# Nanobody variants against a DUF3617 family protein

An arginine stands out on one strand of the target, a DUF3617 family protein from Hyphomicrobiales: its long, charged side chain comes just before three glycines, which have none.

Target sequence: MLYRLALATLLIATVPALAQPRAAERRSTDFAGQWASQPGGRAGVEIRVSGHQIEAREVFTTRTASSCGTRGGGQVNGLTANIRFQGICADGRTTSDTRCTVTLETRDRIKTSCRNGHTAVLHRVGR

Starting nanobody: EVQLVESGGGLVKPGGSLRLSCAASGFISRFILMAWFRQAPGKEREFVSAIFSFGETAYADSVKGRFTISRDNAKNSLYLQMNSLRAEDTAVYYCAAVRFDSGGGLKHYWGQGTLVTVSS

Here is the predicted structure of the unmutated complex.
Amino acid sequence: MLYRLALATLLIATVPALAQPRAAERRSTDFAGQWASQPGGRAGVEIRVSGHQIEAREVFTTRTASSCGTRGGGQVNGLTANIRFQGICADGRTTSDTRCTVTLETRDRIKTSCRNGHTAVLHRVGR
Amino acid sequence: EVQLVESGGGLVKPGGSLRLSCAASGFISRFILMAWFRQAPGKEREFVSAIFSFGETAYADSVKGRFTISRDNAKNSLYLQMNSLRAEDTAVYYCAAVRFDSGGGLKHYWGQGTLVTVSS
Repeated sequence: MLYRLALATLLIATVPALAQPRAAERRSTDFAGQWASQPGGRAGVEIRVSGHQIEAREVFTTRTASSCGTRGGGQVNGLTANIRFQGICADGRTTSDTRCTVTLETRDRIKTSCRNGHTAVLHRVGR
Repeated sequence: EVQLVESGGGLVKPGGSLRLSCAASGFISRFILMAWFRQAPGKEREFVSAIFSFGETAYADSVKGRFTISRDNAKNSLYLQMNSLRAEDTAVYYCAAVRFDSGGGLKHYWGQGTLVTVSS
């Protein structure tokens, strides 16, 4: 009589429904937090998520009135966000913007790809 | 609603020092940017100094090396240490701040100003 693996398959099917952890355990809210250009580095970007809205901010280190901090706003769709980044200068000017696609590659790693050719990887350093 | 109140202005001789303070009614750690501006009589308001949310600072060229911006989150206050003051530093000094609004945009806040007079 053939030993059917159906009983083991049935047990496996039941176990995945109850005990299997969710793959990747990544959510759109995992964009939120503090991010750095280096693992364990000083935070240079803070991200907030509210519903489908995403907001990002970063700062430049400069010593002039033309110093600008970057503000990003846009929409999140799953593990991807489309963000418009604009500079907000200390003297009140706004600078040229760029549009970027931002991907949550892991819970602790995001990748950006911008229309101007800029790319970057950021690492979580805070919640 | 966030309110900003400046203090510490006054009369000082050239070469002297003053420390301006700006007390905020909201948590300053939530501002993207806090700044000092000044307006001399008959002139447009001009940028003096700023401090960004992660501590980076910027200064107008006319004040570099003489003025130092700082903030103290525990005291919910922004400061401007002004050293080696000159007659051309005479102005009303304004505290300003920027944060995200609940509507997704930028919201700007201004204080009422404090007068600094540098006169022999």

Numbering is sequential along each chain, making that arginine target R71. At the start, binder F100 in CDR3 lies against it and target E55, while binder F37, F47, A50 and F52 gather around the target's A90–D91 loop. All structures and effects on binding here come from computation, not from measurement. Each trial is compared with the baseline, the best design so far.

## Trial 1: R30S/I32V/G105R

R30S/I32V/G105R leaves computed binding about the same, so the baseline stays. None of the old residues has a steady contact, nor does S30. V32 grazes target E55 and I88, and R105 rests against target R84, where like charges may offset the added packing.

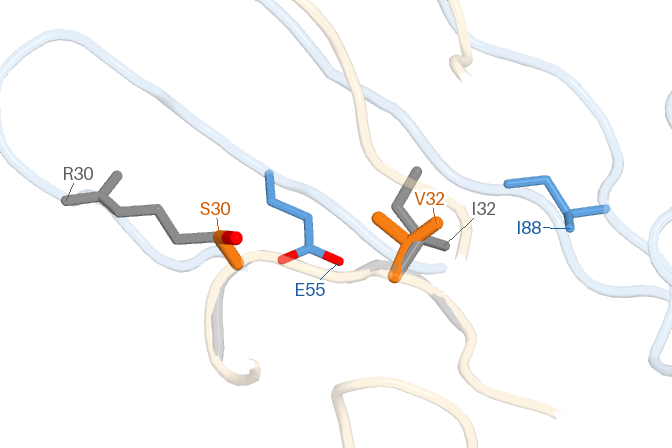
I32V and R30S with target E55 and I88, the old binder laid onto the new pose; old side chains are gray, new ones orange and target residues blue. Each close-up shows one of several predicted models, with close polar atoms joined by dashes; the text counts only contacts that most of the models share.

## Trial 2: S53T/E56K/G104L

With S53T/E56K/G104L, computed binding goes down sharply, and the set is dropped. Binder E56 originally touches target F60, but the variant cannot be placed reliably. Reversing a charge near an arginine-rich surface is a plausible cause, though no mutation is isolated.

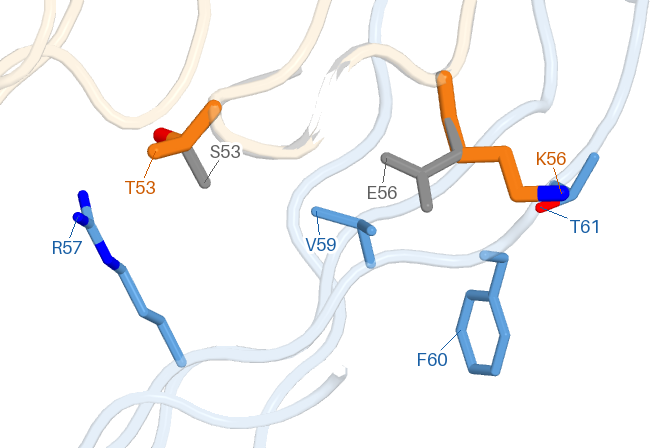
E56K and S53T laid onto the earlier pose, with target R57, V59, F60 and T61.

## Trial 3: F100R

F100R sends computed binding up and enters the baseline. The phenylalanine lies on target E55 and R71, whereas the arginine lies over target G73 and hydrogen-bonds to Q86. Its polar tip offers a bond the ring cannot make, which may explain the gain. Binder F54 also picks up target A56.

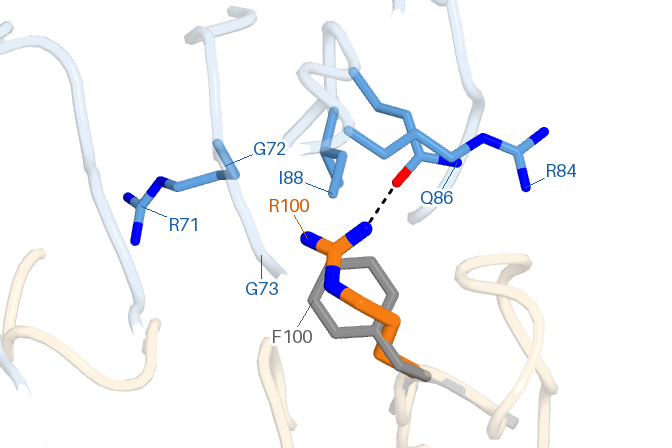
F100R with target R71, G73 and Q86, the old binder laid onto the new pose.

## Trial 4: I32V/G105R

After I32V/G105R, computed binding goes up, and both are carried forward. Binder position 32 trades target I88 for R71, while position 105 only brushes target R84 before and after. These small shifts do not clearly explain the gain or show which mutation supplies it.

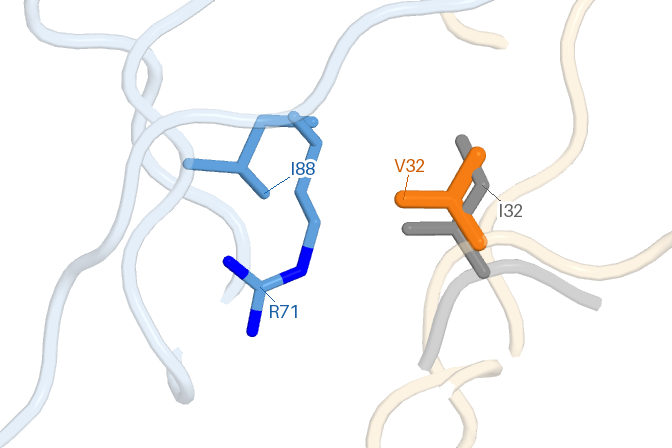
I32V with target R71 and I88.

## Trial 5: R100F

R100F takes computed binding far down, so the baseline keeps R100. The ring covers target G72 and G73 but loses the arginine's hydrogen bonds to target Q86 and the R71 backbone. Backbone bonds from binder G103 and G104 to target R84 and Q86 also vanish. New packing on target I88 apparently cannot replace this polar network.

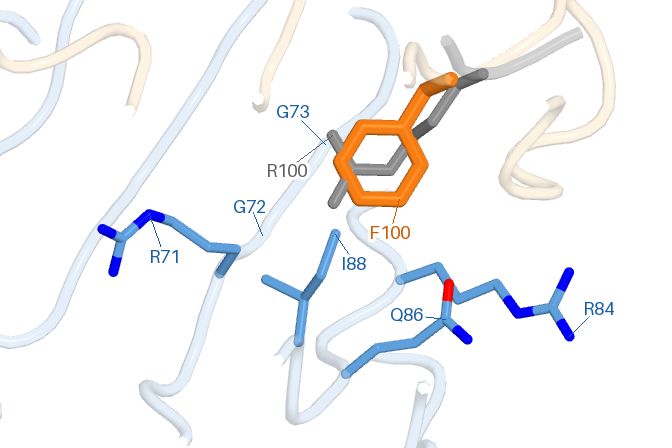
R100F with target R71, G72, G73 and Q86.

## Trial 6: V98Y

With V98Y, computed binding goes down, and the baseline holds. Valine has no steady contact, while tyrosine reaches target G92 and hydrogen-bonds to the D91 backbone. Losses elsewhere in CDR3 may outweigh this: binder G104 and L106 let go of target Q86, and binder H108 leaves target G92.

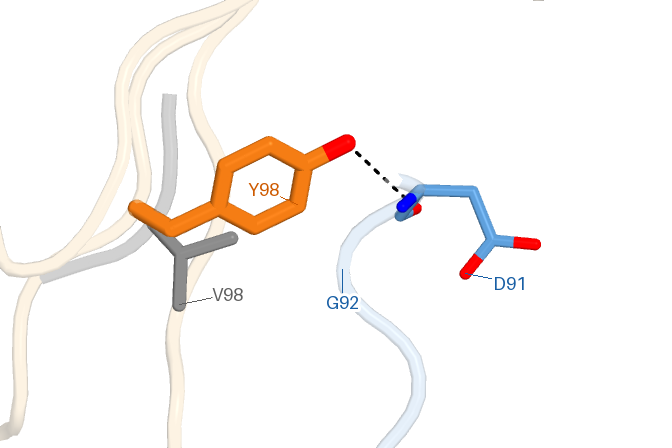
V98Y with target D91 and G92.

## Trial 7: V98Y/R100F/G104L

V98Y/R100F/G104L moves computed binding up and becomes the baseline. Where G104 offers only a backbone bond to target Q86, L104 packs against target G74, N82, I83 and R84, with a backbone bond to R84. F100 exchanges hydrogen bonds for packing on target G73, R84 and Q86. Y98 meets target G92, and binder R30 gains a salt bridge to target E55.

V98Y and R100F each lower computed binding alone, so the leucine probably makes the difference, perhaps by filling space over the glycine-rich strand. It is never tested by itself, however.

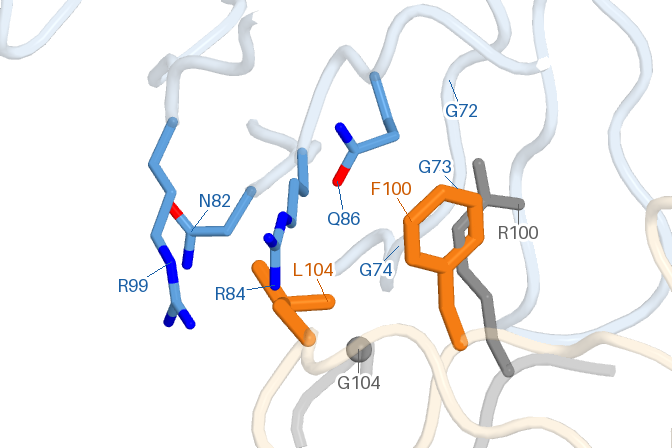
R100F and G104L with target G73, G74, N82, R84 and Q86.

## Trial 8: F52W/L104G

Under F52W/L104G, computed binding goes down steeply, and neither is kept. W52 retains the phenylalanine's partners, target R71 and A90. G104 keeps the backbone bond but loses all the leucine's packing, and binder F100 slips off target R84 and Q86. This points to the missing leucine, although the larger ring may contribute.

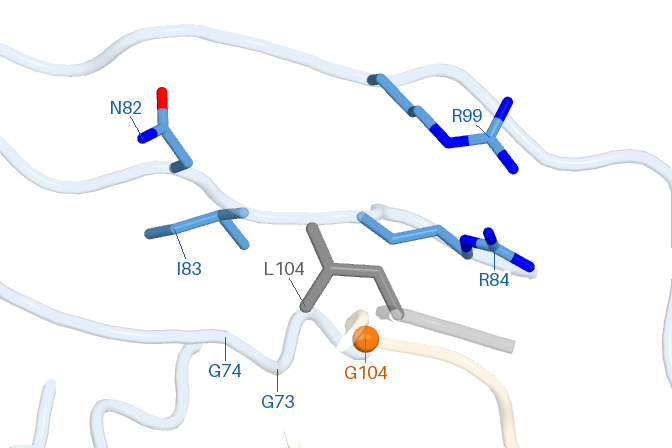
L104G with target G74, N82, I83 and R84.

## Trial 9: Y59W

Y59W brings computed binding down and is set aside. Either ring only skims target A65, so the contacts do not explain the loss.

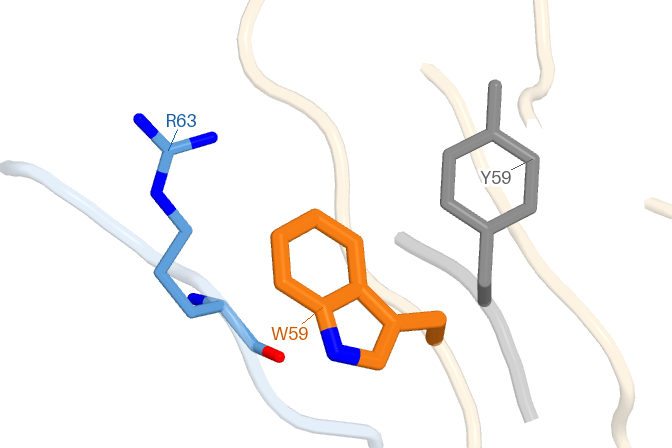
Y59W with target R63.

## Trial 10: L104V/L106Y

For L104V/L106Y, computed binding goes a long way down, and both leucines stay. V104 reaches only target R84. Y106 keeps target I88, adds Q86 and T94, and bonds to the Q86 backbone. The pose shifts, however, breaking links from binder R30, F52 and S53 to target E55, R71 and R48, respectively. The shorter valine, the bulkier tyrosine or both could be responsible.

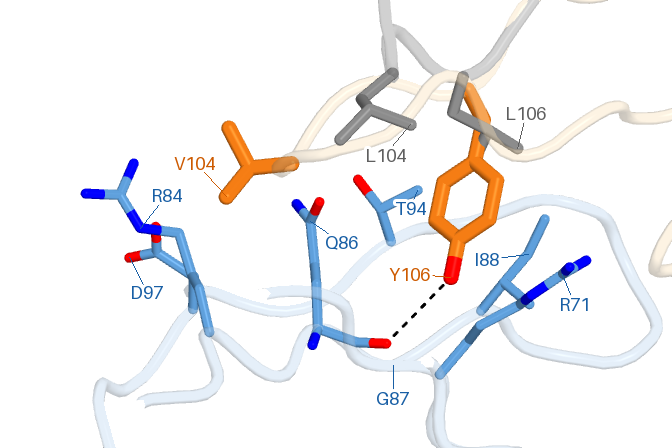
L106Y and L104V with target R84, Q86, I88 and T94, the old binder laid onto the new pose.

## Trial 11: A50I/S53W

A50I/S53W drives computed binding far down and is discarded. In the baseline, A50 sits against target A90, while S53 hydrogen-bonds to target E55 and, through its backbone, R48. The variant has no dependable pose, possibly because these close contacts leave little room for larger side chains.

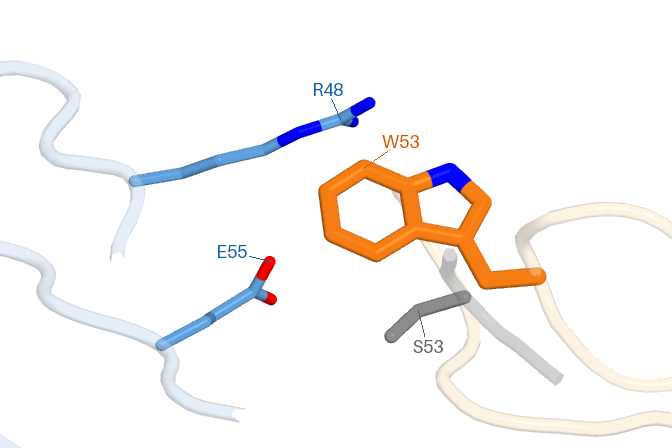
S53W with target R48 and E55.

## Trial 12: R30Q

With R30Q, computed binding goes down, so arginine stays. Neutral glutamine cannot keep the salt bridge to target E55 and makes only glancing contact with target Q53, suggesting that the charge matters.

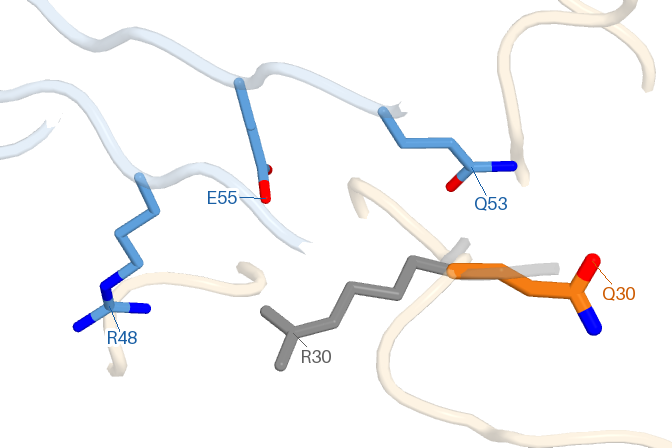
R30Q with target R48, Q53 and E55.

## Trial 13: L33I/F54I/E56F

L33I/F54I/E56F pulls computed binding sharply down, leaving the baseline unchanged. Beforehand, L33 touches target A90, F54 spans target E46, R48 and E55–R57, and E56 forms salt bridges with target R57 and R71. The variant's placement is uncertain. Losing the broad ring or the negative charge could explain the fall, but the three effects cannot be separated.

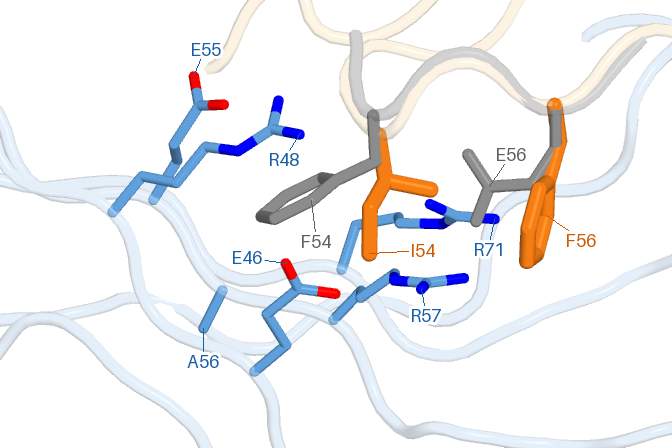
F54I and E56F laid onto the earlier pose, with target E46, R48, R57 and R71.

## Trial 14: E56Y

On its own, E56Y sends computed binding far down and is not kept. No convincing pose emerges. Tyrosine cannot replace the salt bridges to target R57 and R71, and a need for negative charge would also fit the variants containing E56K and E56F.

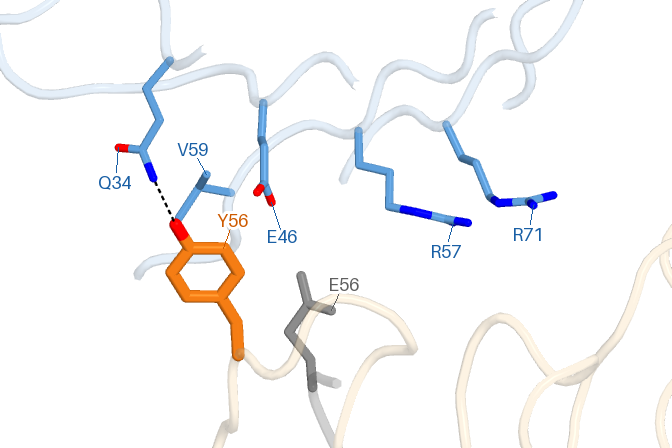
E56Y with target E46, R57, V59 and R71.

## Trial 15: R30S

After R30S, computed binding goes down, and the baseline stands. Serine loses the salt bridge to target E55 and finds no lasting partner. The same mutation is part of the neutral set in trial 1, perhaps tolerated there because R30 has no bridge to lose in the starting pose.

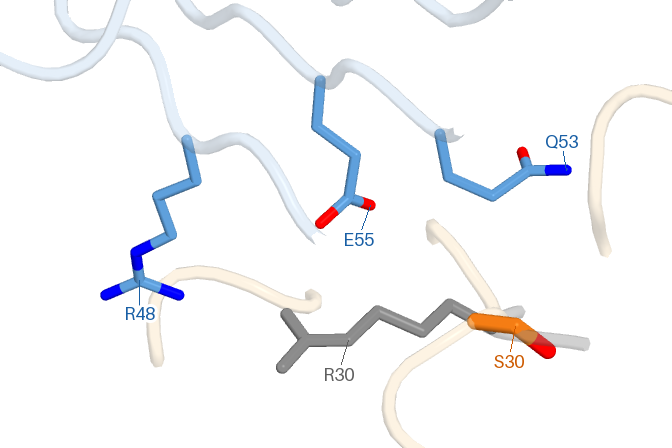
R30S with target R48, Q53 and E55.

## Trial 16: F52L

With F52L, computed binding goes down heavily, and phenylalanine is retained. Its ring contacts target R71 and A90, whereas the leucine variant has no trustworthy placement. A flat aromatic face probably spans the arginine and the loop better than a branched side chain.

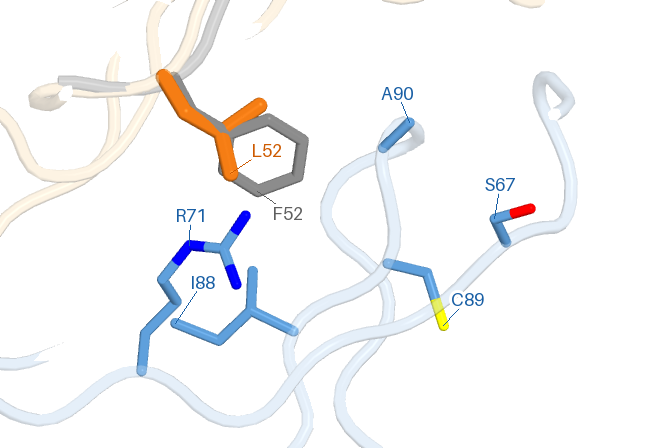
F52L with target R71, I88, C89 and A90.

## The best design

The trial 7 variant ranks highest, with computed binding far above the start and a confidently predicted interface. It carries I32V/V98Y/G104L/G105R, with position 100 back at phenylalanine.

Final nanobody: EVQLVESGGGLVKPGGSLRLSCAASGFISRFVLMAWFRQAPGKEREFVSAIFSFGETAYADSVKGRFTISRDNAKNSLYLQMNSLRAEDTAVYYCAAYRFDSGLRLKHYWGQGTLVTVSS

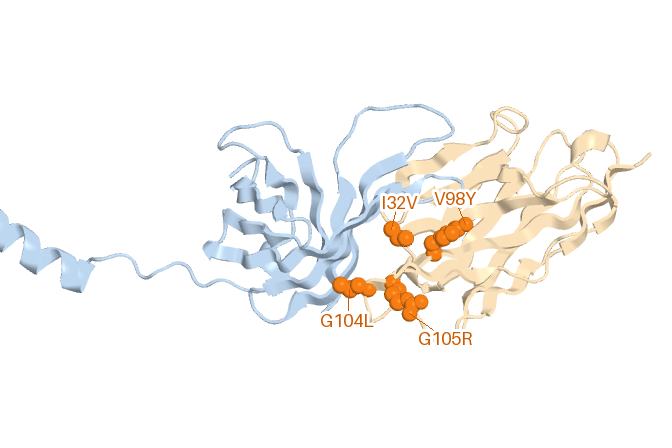
The whole final complex, target pale blue and binder pale orange, with side chains that differ from the start as orange spheres.

## What this target wants from a binder

The predictions favor complementary charges: an acid at binder position 56 for target R57 and R71, and arginine at binder position 30 for target E55. They also favor an aromatic ring at binder position 52, against target R71 and A90. Single mutations support all three.

In CDR3, they favor leucine at 104 over target G74 and N82–R84, together with binder Y98 and F100. With glycine at 104 and valine at 98, hydrogen-bonding arginine is preferred at 100, so these positions are best judged together.

The modelled interface also rests on small binder residues at 50 and 53, a broad ring at 54 and leucine at 106, though the evidence comes only from combined mutations. Binder F37 and F47 cover target D91 and are never varied.

The predictions argue against removing either charge or replacing the ring at 52 with leucine and, less directly, against shortening 104 or crowding 50 and 53. A bulkier side chain that adds contacts can still lower computed binding when its neighbors lose theirs.